User: The target is endodeoxyribonuclease RusA from Microgenomates group bacterium ADurb.Bin238: MIKITGRPISKKRNYRRSGNGGLYLSVTWHRWADKALWELKKYKEKYTGPIKVEYTFQMKGKLNTDLDNLQAGINDLLQDAGIIDDDKNIISVTANKYSGFKDWVTLVEITPLSSPQ
The starting design is an 80-residue minibinder: DDERYQATVQFFRDDDGEFRATINLIDEDGERFTLEGTVLSVRRARNKKGEPVYELVLRRATGPLFLSVLEHDNGTLIVQ

The predicted pose of the binder on its target:
């Protein structure tokens, strides 16, 4: 079971355009990603084949965020951490979100669907 | 994006000769954090309000970082 704190933030929705037209990722994204990647260092497993992923999003207070945005943020993070090779390997998904929590927490369960070869 | 940070910026050359920056930030609640990377560019520009700023672009392993740095008359730096 992987536990990640903080509101998941996807790269795709957090690119900004500079004055010269270049694209960059926001300070807010970099802050969250640095913290989340540090939290992920204790998880040693790496998944290279097809997987099932189960997400539980515990949202702070009355916040309500689209489920697909939350999943995208976690998938970007898992790839950056080297825990999964590519989100294309995710072939089965269960995702639930729940409001009313004190702090934002995401729980992730990854199950391989074939034996490592 | 809309959040503003008080900041300090330190430029330095690392042992490999790469030009780097360390950005120390304080959020609106007073919580401190640090970002760093390789300096790709520094240029004079204007923000959305037309105020003169320095635009910094840093290379980081997780993707490029852009900072718009406003300097107040008292030398305080604000990043957005």
């Amino acid at each position: 079971m992987i536990k990640i704190t903080g509101r998941p933030i996807s790269k795709k929705r957090n690119y900004r355009r500079s004055g010269n037209g270049g694209l960059y990722l926001s300070v807010t994204w970099h802050r969250w990603a640095d913290k989340a990647l540090w939290e992920l260092k204790k998880y040693k497993e790496k998944y290279t084949g097809p997987i099932k992923v189960e997400y539980t999003f515990q949202m702070k207070g009355k916040l309500n965020t689209d489920l697909d945005n939350l999943q995208a943020g976690i998938n970007d993070l898992l790839q950056d951490a080297g825990i999964i090779d590519d989100d294309k390997n995710i072939i089965s998904v269960t995702a639930n979100k729940y409001s009313g929590f004190k702090d934002w927490v995401t729980l992730v369960e990854i199950t391989p669907l074939s034996s490592p070869q | 994006d809309d959040e503003r940070y008080q900041a300090t910026v330190q430029f330095f050359r690392d042992d490999d000769g790469e030009f780097r920056a360390t950005i120390n930030l304080i959020d609106e609640d007073g919580e401190r954090f640090t970002l760093e990377g390789t300096v790709l560019s520094v240029r004079r520009a204007r923000n959305k309000k037309g105020e003169p700023v320095y635009e910094l672009v840093l290379r980081r392993a997780t993707g490029p970082l852009f900072l718009s740095v406003l300097e107040h008359d008292n030398g305080t730096l604000i990043v957005q």
How does it sit?

Advisor: Binder residues 64–66 run alongside the target's Tyr24–Leu25 strand. Binder Tyr5, Phe33, Leu35 and Leu65 cover a target helix at Val27, His30 and Arg31. Binder Asp27 and Glu31 form salt bridges with target Arg31, and binder Arg60 with target Asp34. All structures and outcomes here are computed, not measured.

User: Tell me what the binder mutations Glu3→Asp + Leu25→Ala + Leu65→Gln do to affinity.

Advisor: They lower predicted affinity sharply. No reliable pose emerges, so the new contacts are unknown. Polar glutamine may suit target Val27 and His30 less well than leucine.

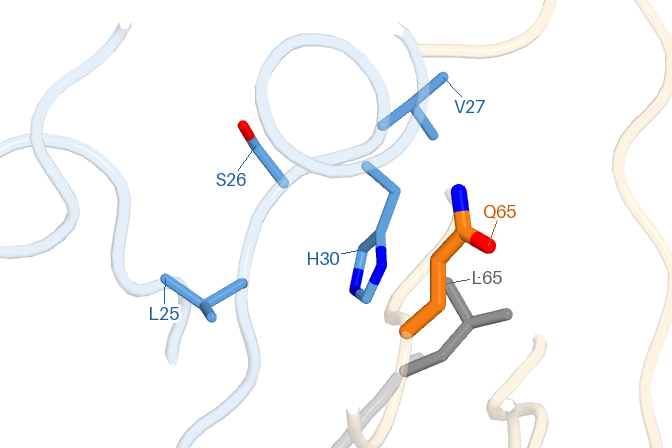
Leu65→Gln near target Val27 and His30, with the old side chain gray, the new orange and target residues blue. Here and below, any dashes link polar atoms that lie close in one sampled model; a bond that most other predictions lack is treated as absent in the text.

User: Quick sanity check on Asp27→Glu + Leu65→Phe: gain, loss, or wash?

Advisor: A large predicted loss, with no dependable pose. Lengthening the acid paired with target Arg31, or enlarging the side chain against target Val27, could spoil the fit.

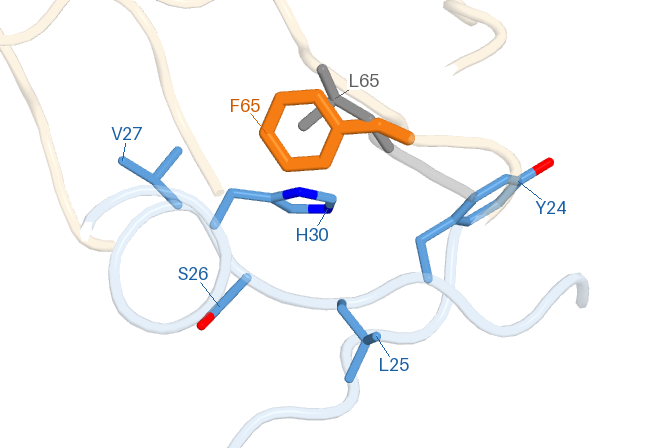
Leu65→Phe near target Val27 and His30.

User: With Pro64→Asp + Phe66→Leu + Ser68→Arg, is binding tightened or loosened?

Advisor: Tightened, by the prediction, making this the current lead. Asp64 keeps proline's backbone hydrogen bonds. Leu66 still touches target Ser18 and Tyr24, adding Arg16 and a backbone bond to target Leu25. Unlike serine, Arg68 reaches target Arg17's backbone, despite the like charge of nearby Arg16. Fuller contact along the strands may explain the gain.

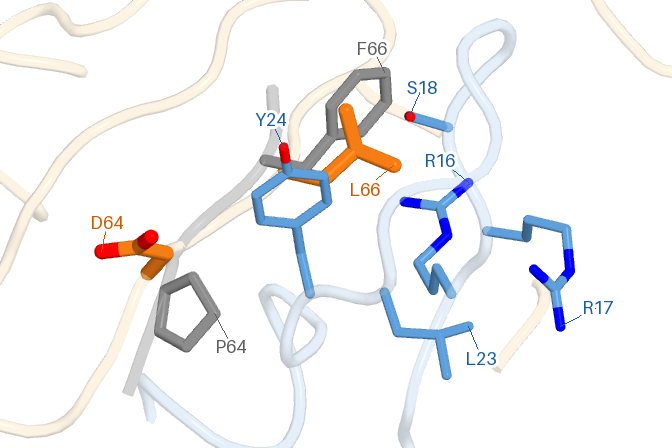
Phe66→Leu and Pro64→Asp near target Arg16, Ser18 and Tyr24.

User: Does Arg60→Gly + Arg68→Asn improve recognition of the target?

Advisor: No, predicted recognition worsens. Gly60 gives up target His30 and the Asp34 salt bridge, while the shorter Asn68 misses target Arg17. Either loss could matter.

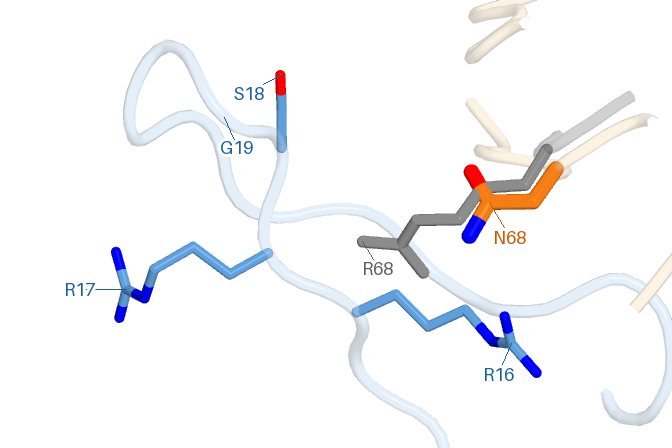
Arg68→Asn near target Arg16 and Arg17.

User: What is the expected outcome of Tyr5→Val + Leu67→Ile?

Advisor: Much weaker binding is expected. Ile67 still meets target Val27, but Val5 loses tyrosine's contact there, suggesting that it is too short.

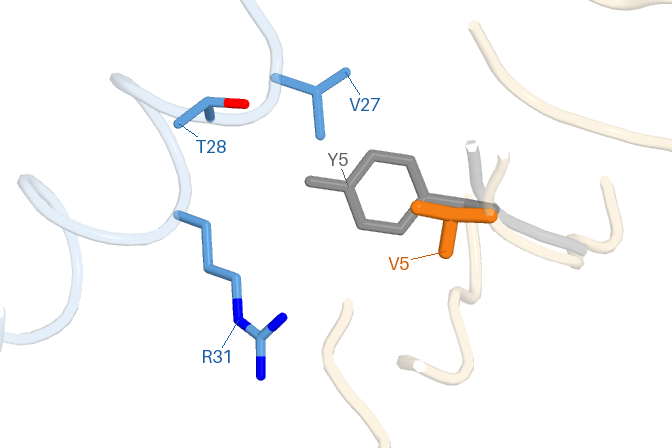
Tyr5→Val near target Val27, Thr28 and Arg31.

User: If built, would Phe33→Leu + Glu55→Tyr + Arg68→Gln beat the current lead?

Advisor: Probably not; it is predicted to fall far short. In the lead, Phe33 covers target Val27 and Arg31, while Glu55 and Arg68 hydrogen-bond to the target backbone. The mutant cannot be placed reliably, so the cause is unclear.

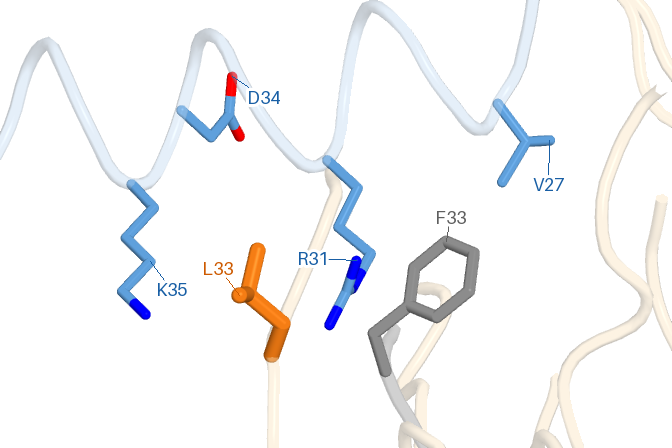
Phe33→Leu near target Val27 and Arg31.

User: Tell me what Tyr5→Phe + Leu65→Val + Arg68→Leu does to affinity.

Advisor: It lowers modelled affinity greatly. Phe5 retains target Val27, but Leu68 loses the bond to target Arg17. Val65 leaves target Val27 and takes over binder Asp64's backbone bonds, suggesting that the strand slips by one residue.

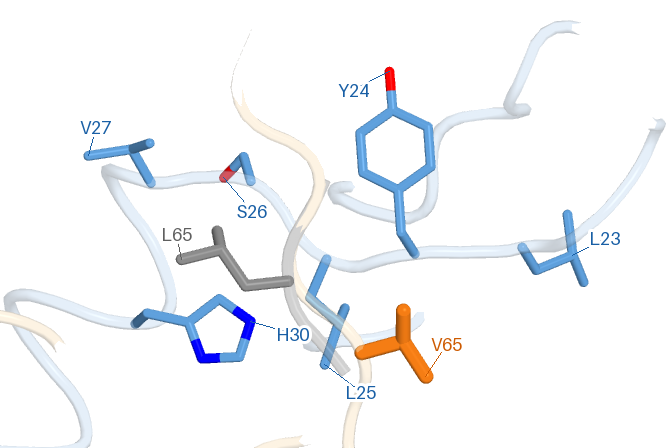
Leu65→Val near target Tyr24, Leu25 and His30.

User: Asp1→Gly + Gly50→Asn + Ile78→Val: gain, loss, or wash?

Advisor: A predicted wash, so the lead stays. Asp1 only grazes the target, and none of the replacements makes lasting contact.

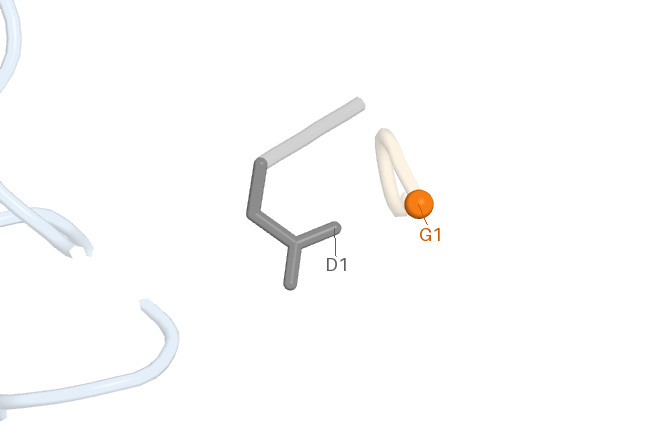
Asp1→Gly, with the old binder overlaid on the new pose and no target residue close enough to draw.

User: Does Leu25→Val + Asp27→Ser + Arg68→Glu tighten or loosen binding?

Advisor: It loosens it, in the model. Val25 loses a faint contact, and Ser27 forfeits the salt bridge to target Arg31. Glu68 trades target Arg17's backbone for a salt bridge with Arg16, which apparently does not compensate.

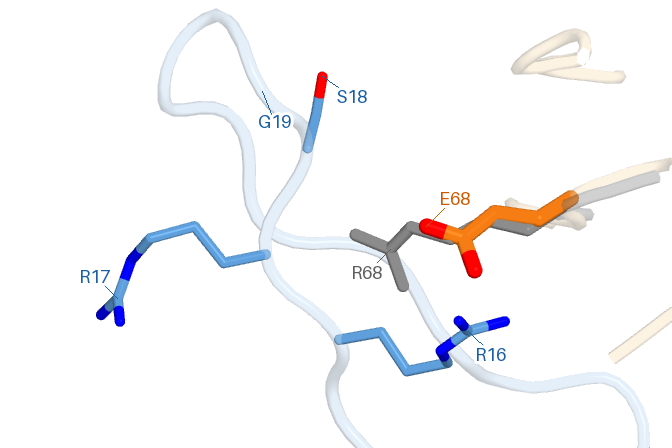
Arg68→Glu near target Arg16 and Arg17.

User: Does Ser41→Asp + Thr62→Ile improve recognition?

Advisor: Yes, predicted recognition improves, and this becomes the current lead. Asp41 hydrogen-bonds to target Asn20, where serine has no steady contact. Ile62 loses threonine's hydrogen bond to target His30 but extends its packing from Trp29 to His30 and Leu37. That largely nonpolar patch plausibly suits isoleucine, though either mutation may contribute.

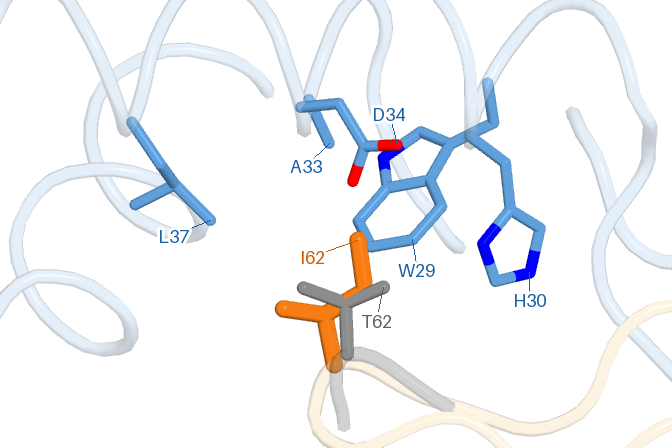
Thr62→Ile near target Trp29, His30 and Leu37.

User: What should I expect from Gln10→Thr + Val57→Ile + Leu66→Tyr?

Advisor: Essentially unchanged predicted binding, so the lead stays. Position 10 remains off the interface, and 57 and 66 keep their contacts, including target Tyr24. Binder Arg68 loses its bond to target Arg17, so that bond may be dispensable.

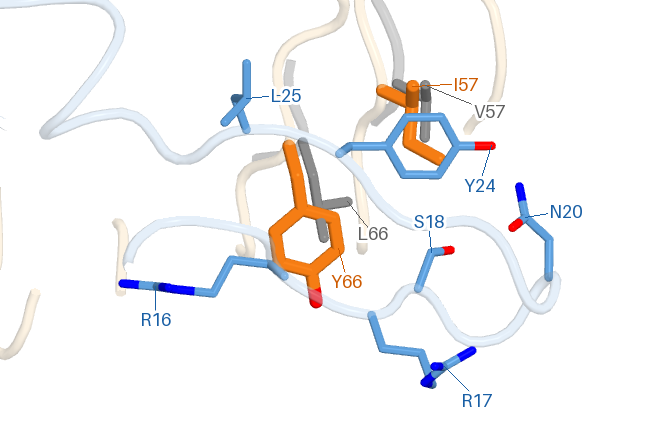
Leu66→Tyr and Val57→Ile near target Arg16, Ser18 and Tyr24.

User: Would Thr34→Ala + Glu55→Asp + Leu65→Lys beat the current lead?

Advisor: Probably not; computed binding is far weaker. Position 34 stays marginal, but the shorter Asp55 loses target Ser18 and Gly19. Lys65 keeps leucine's contacts and bonds to target Leu25's backbone, though its charge may be costly beside nonpolar Val27.

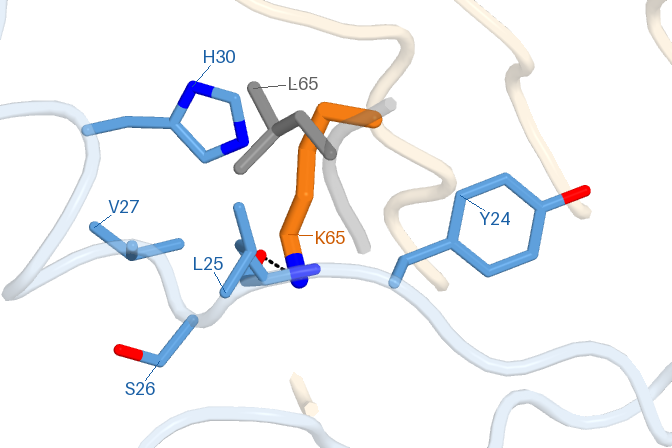
Leu65→Lys near target Leu25, Val27 and His30.

User: Tell me what Asp2→Glu + Tyr5→Gln + Ile62→Val does to affinity.

Advisor: It lowers predicted affinity. Position 2 is peripheral, but Gln5 loses target Val27 and the hydrogen bond to Thr28, while Val62 no longer reaches target His30. Thinner coverage of the helix is a likely cause.

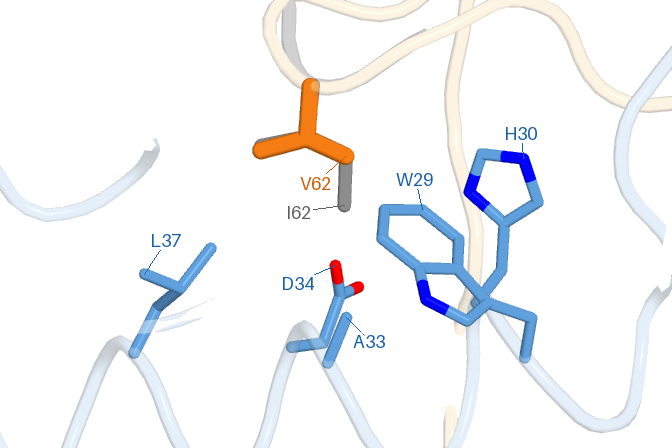
Ile62→Val near target Trp29, His30 and Leu37.

User: Quick check on Ile62→Val + Leu66→Phe: gain, loss, or wash?

Advisor: A predicted loss. Phe66 keeps leucine's contacts, but Val62 retains only target Trp29, again suggesting that valine is too small. Binder Asp41 and Glu55 also lose hydrogen bonds, so the cause is not isolated.

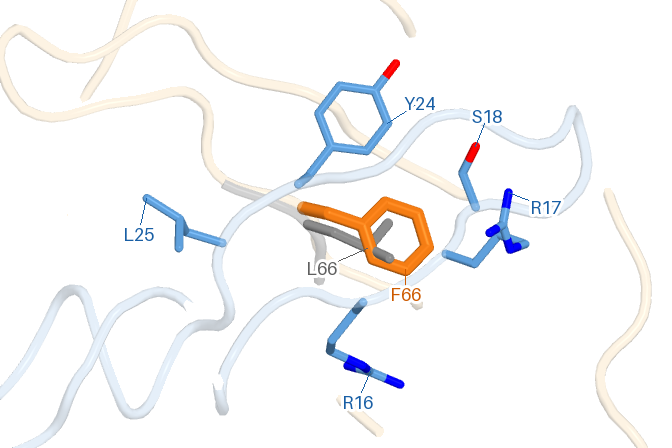
Leu66→Phe near target Arg16, Ser18 and Tyr24.

User: With Glu31→Asp + Asp41→Gln + Leu65→Trp, is binding tightened or loosened?

Advisor: Greatly loosened, by the prediction, with no trustworthy pose. Tryptophan may crowd target Val27 and His30, while the other mutations put bonds to target Arg31 and Asn20 at risk.

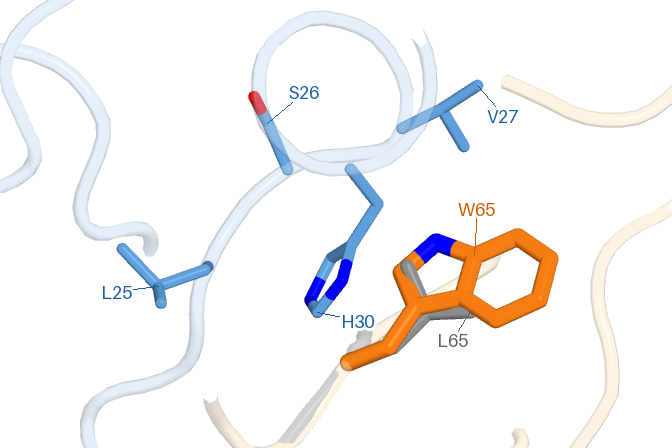
Leu65→Trp near target Val27 and His30.

User: Does Glu3→Thr + Leu65→Phe improve recognition?

Advisor: No, modelled recognition is much worse. Position 3 still only brushes the target. Phe65 keeps target Val27 and His30, but contacts elsewhere with target Ser18, Gly19 and Asn20 drop away, perhaps because the ring shifts the binder.

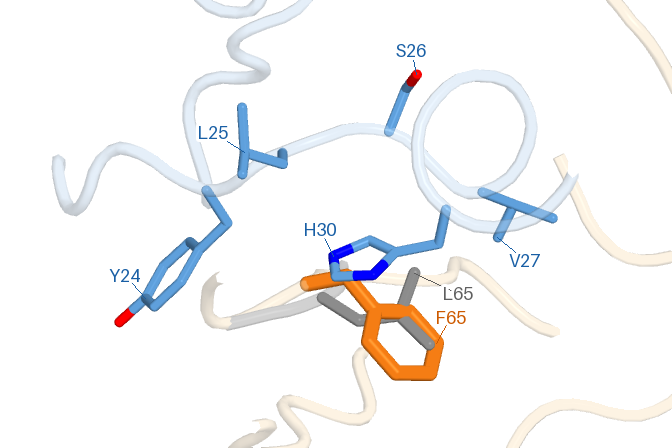
Leu65→Phe near target Tyr24, Val27 and His30.

User: What is the expected outcome of Gly50→Asn + Leu67→Met + Leu77→Tyr?

Advisor: Improved binding is expected, making this the current lead. Met67 rests on target Val27 as leucine does, and positions 50 and 77 stay off the interface. Binder Glu3 gains a salt bridge to target Arg16 and hydrogen bonds to Ser26 and the Val27 backbone. That may help, but the mutated residues' own contacts do not explain the gain.

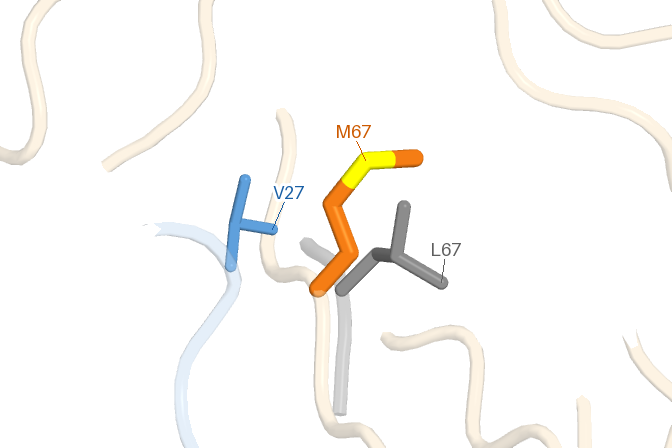
Leu67→Met near target Val27.

User: Which design is best overall?

Advisor: That last mutant, predicted to bind far better than the start, with a confidently modelled interface. It carries Ser41→Asp + Gly50→Asn + Thr62→Ile + Pro64→Asp + Phe66→Leu + Leu67→Met + Ser68→Arg + Leu77→Tyr.
Its sequence is: DDERYQATVQFFRDDDGEFRATINLIDEDGERFTLEGTVLDVRRARNKKNEPVYELVLRRAIGDLLMRVLEHDNGTYIVQ

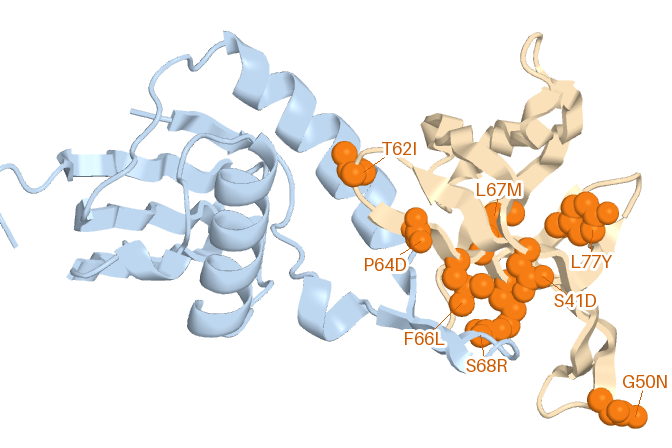
The final complex, target pale blue and binder pale orange, with side chains that differ from the start as orange spheres.

User: What does this target want from a binder?

Advisor: The predictions favor a binder strand at 64–66 paired with target Leu25's backbone, plus nonpolar cover for the target helix. That means Leu65 on target Val27 and His30, Ile62 on target Trp29 and Leu37, and Tyr5, Phe33, Leu35 and Met67 around target Val27.

Around this core they favor polar partners: Glu3 for target Arg16, Asp27 for target Arg31, Asp41 for target Asn20, Glu55 for target Ser18 and Gly19, Arg60 for target Asp34, and perhaps Arg68 for target Arg17's backbone.

They disfavor shrinking binder positions 5, 55, 60 or 62 and, above all, replacing Leu65, where smaller, aromatic, polar and charged substitutes all accompany large predicted losses. Every mutant combines mutations, so these single-position preferences remain inferences.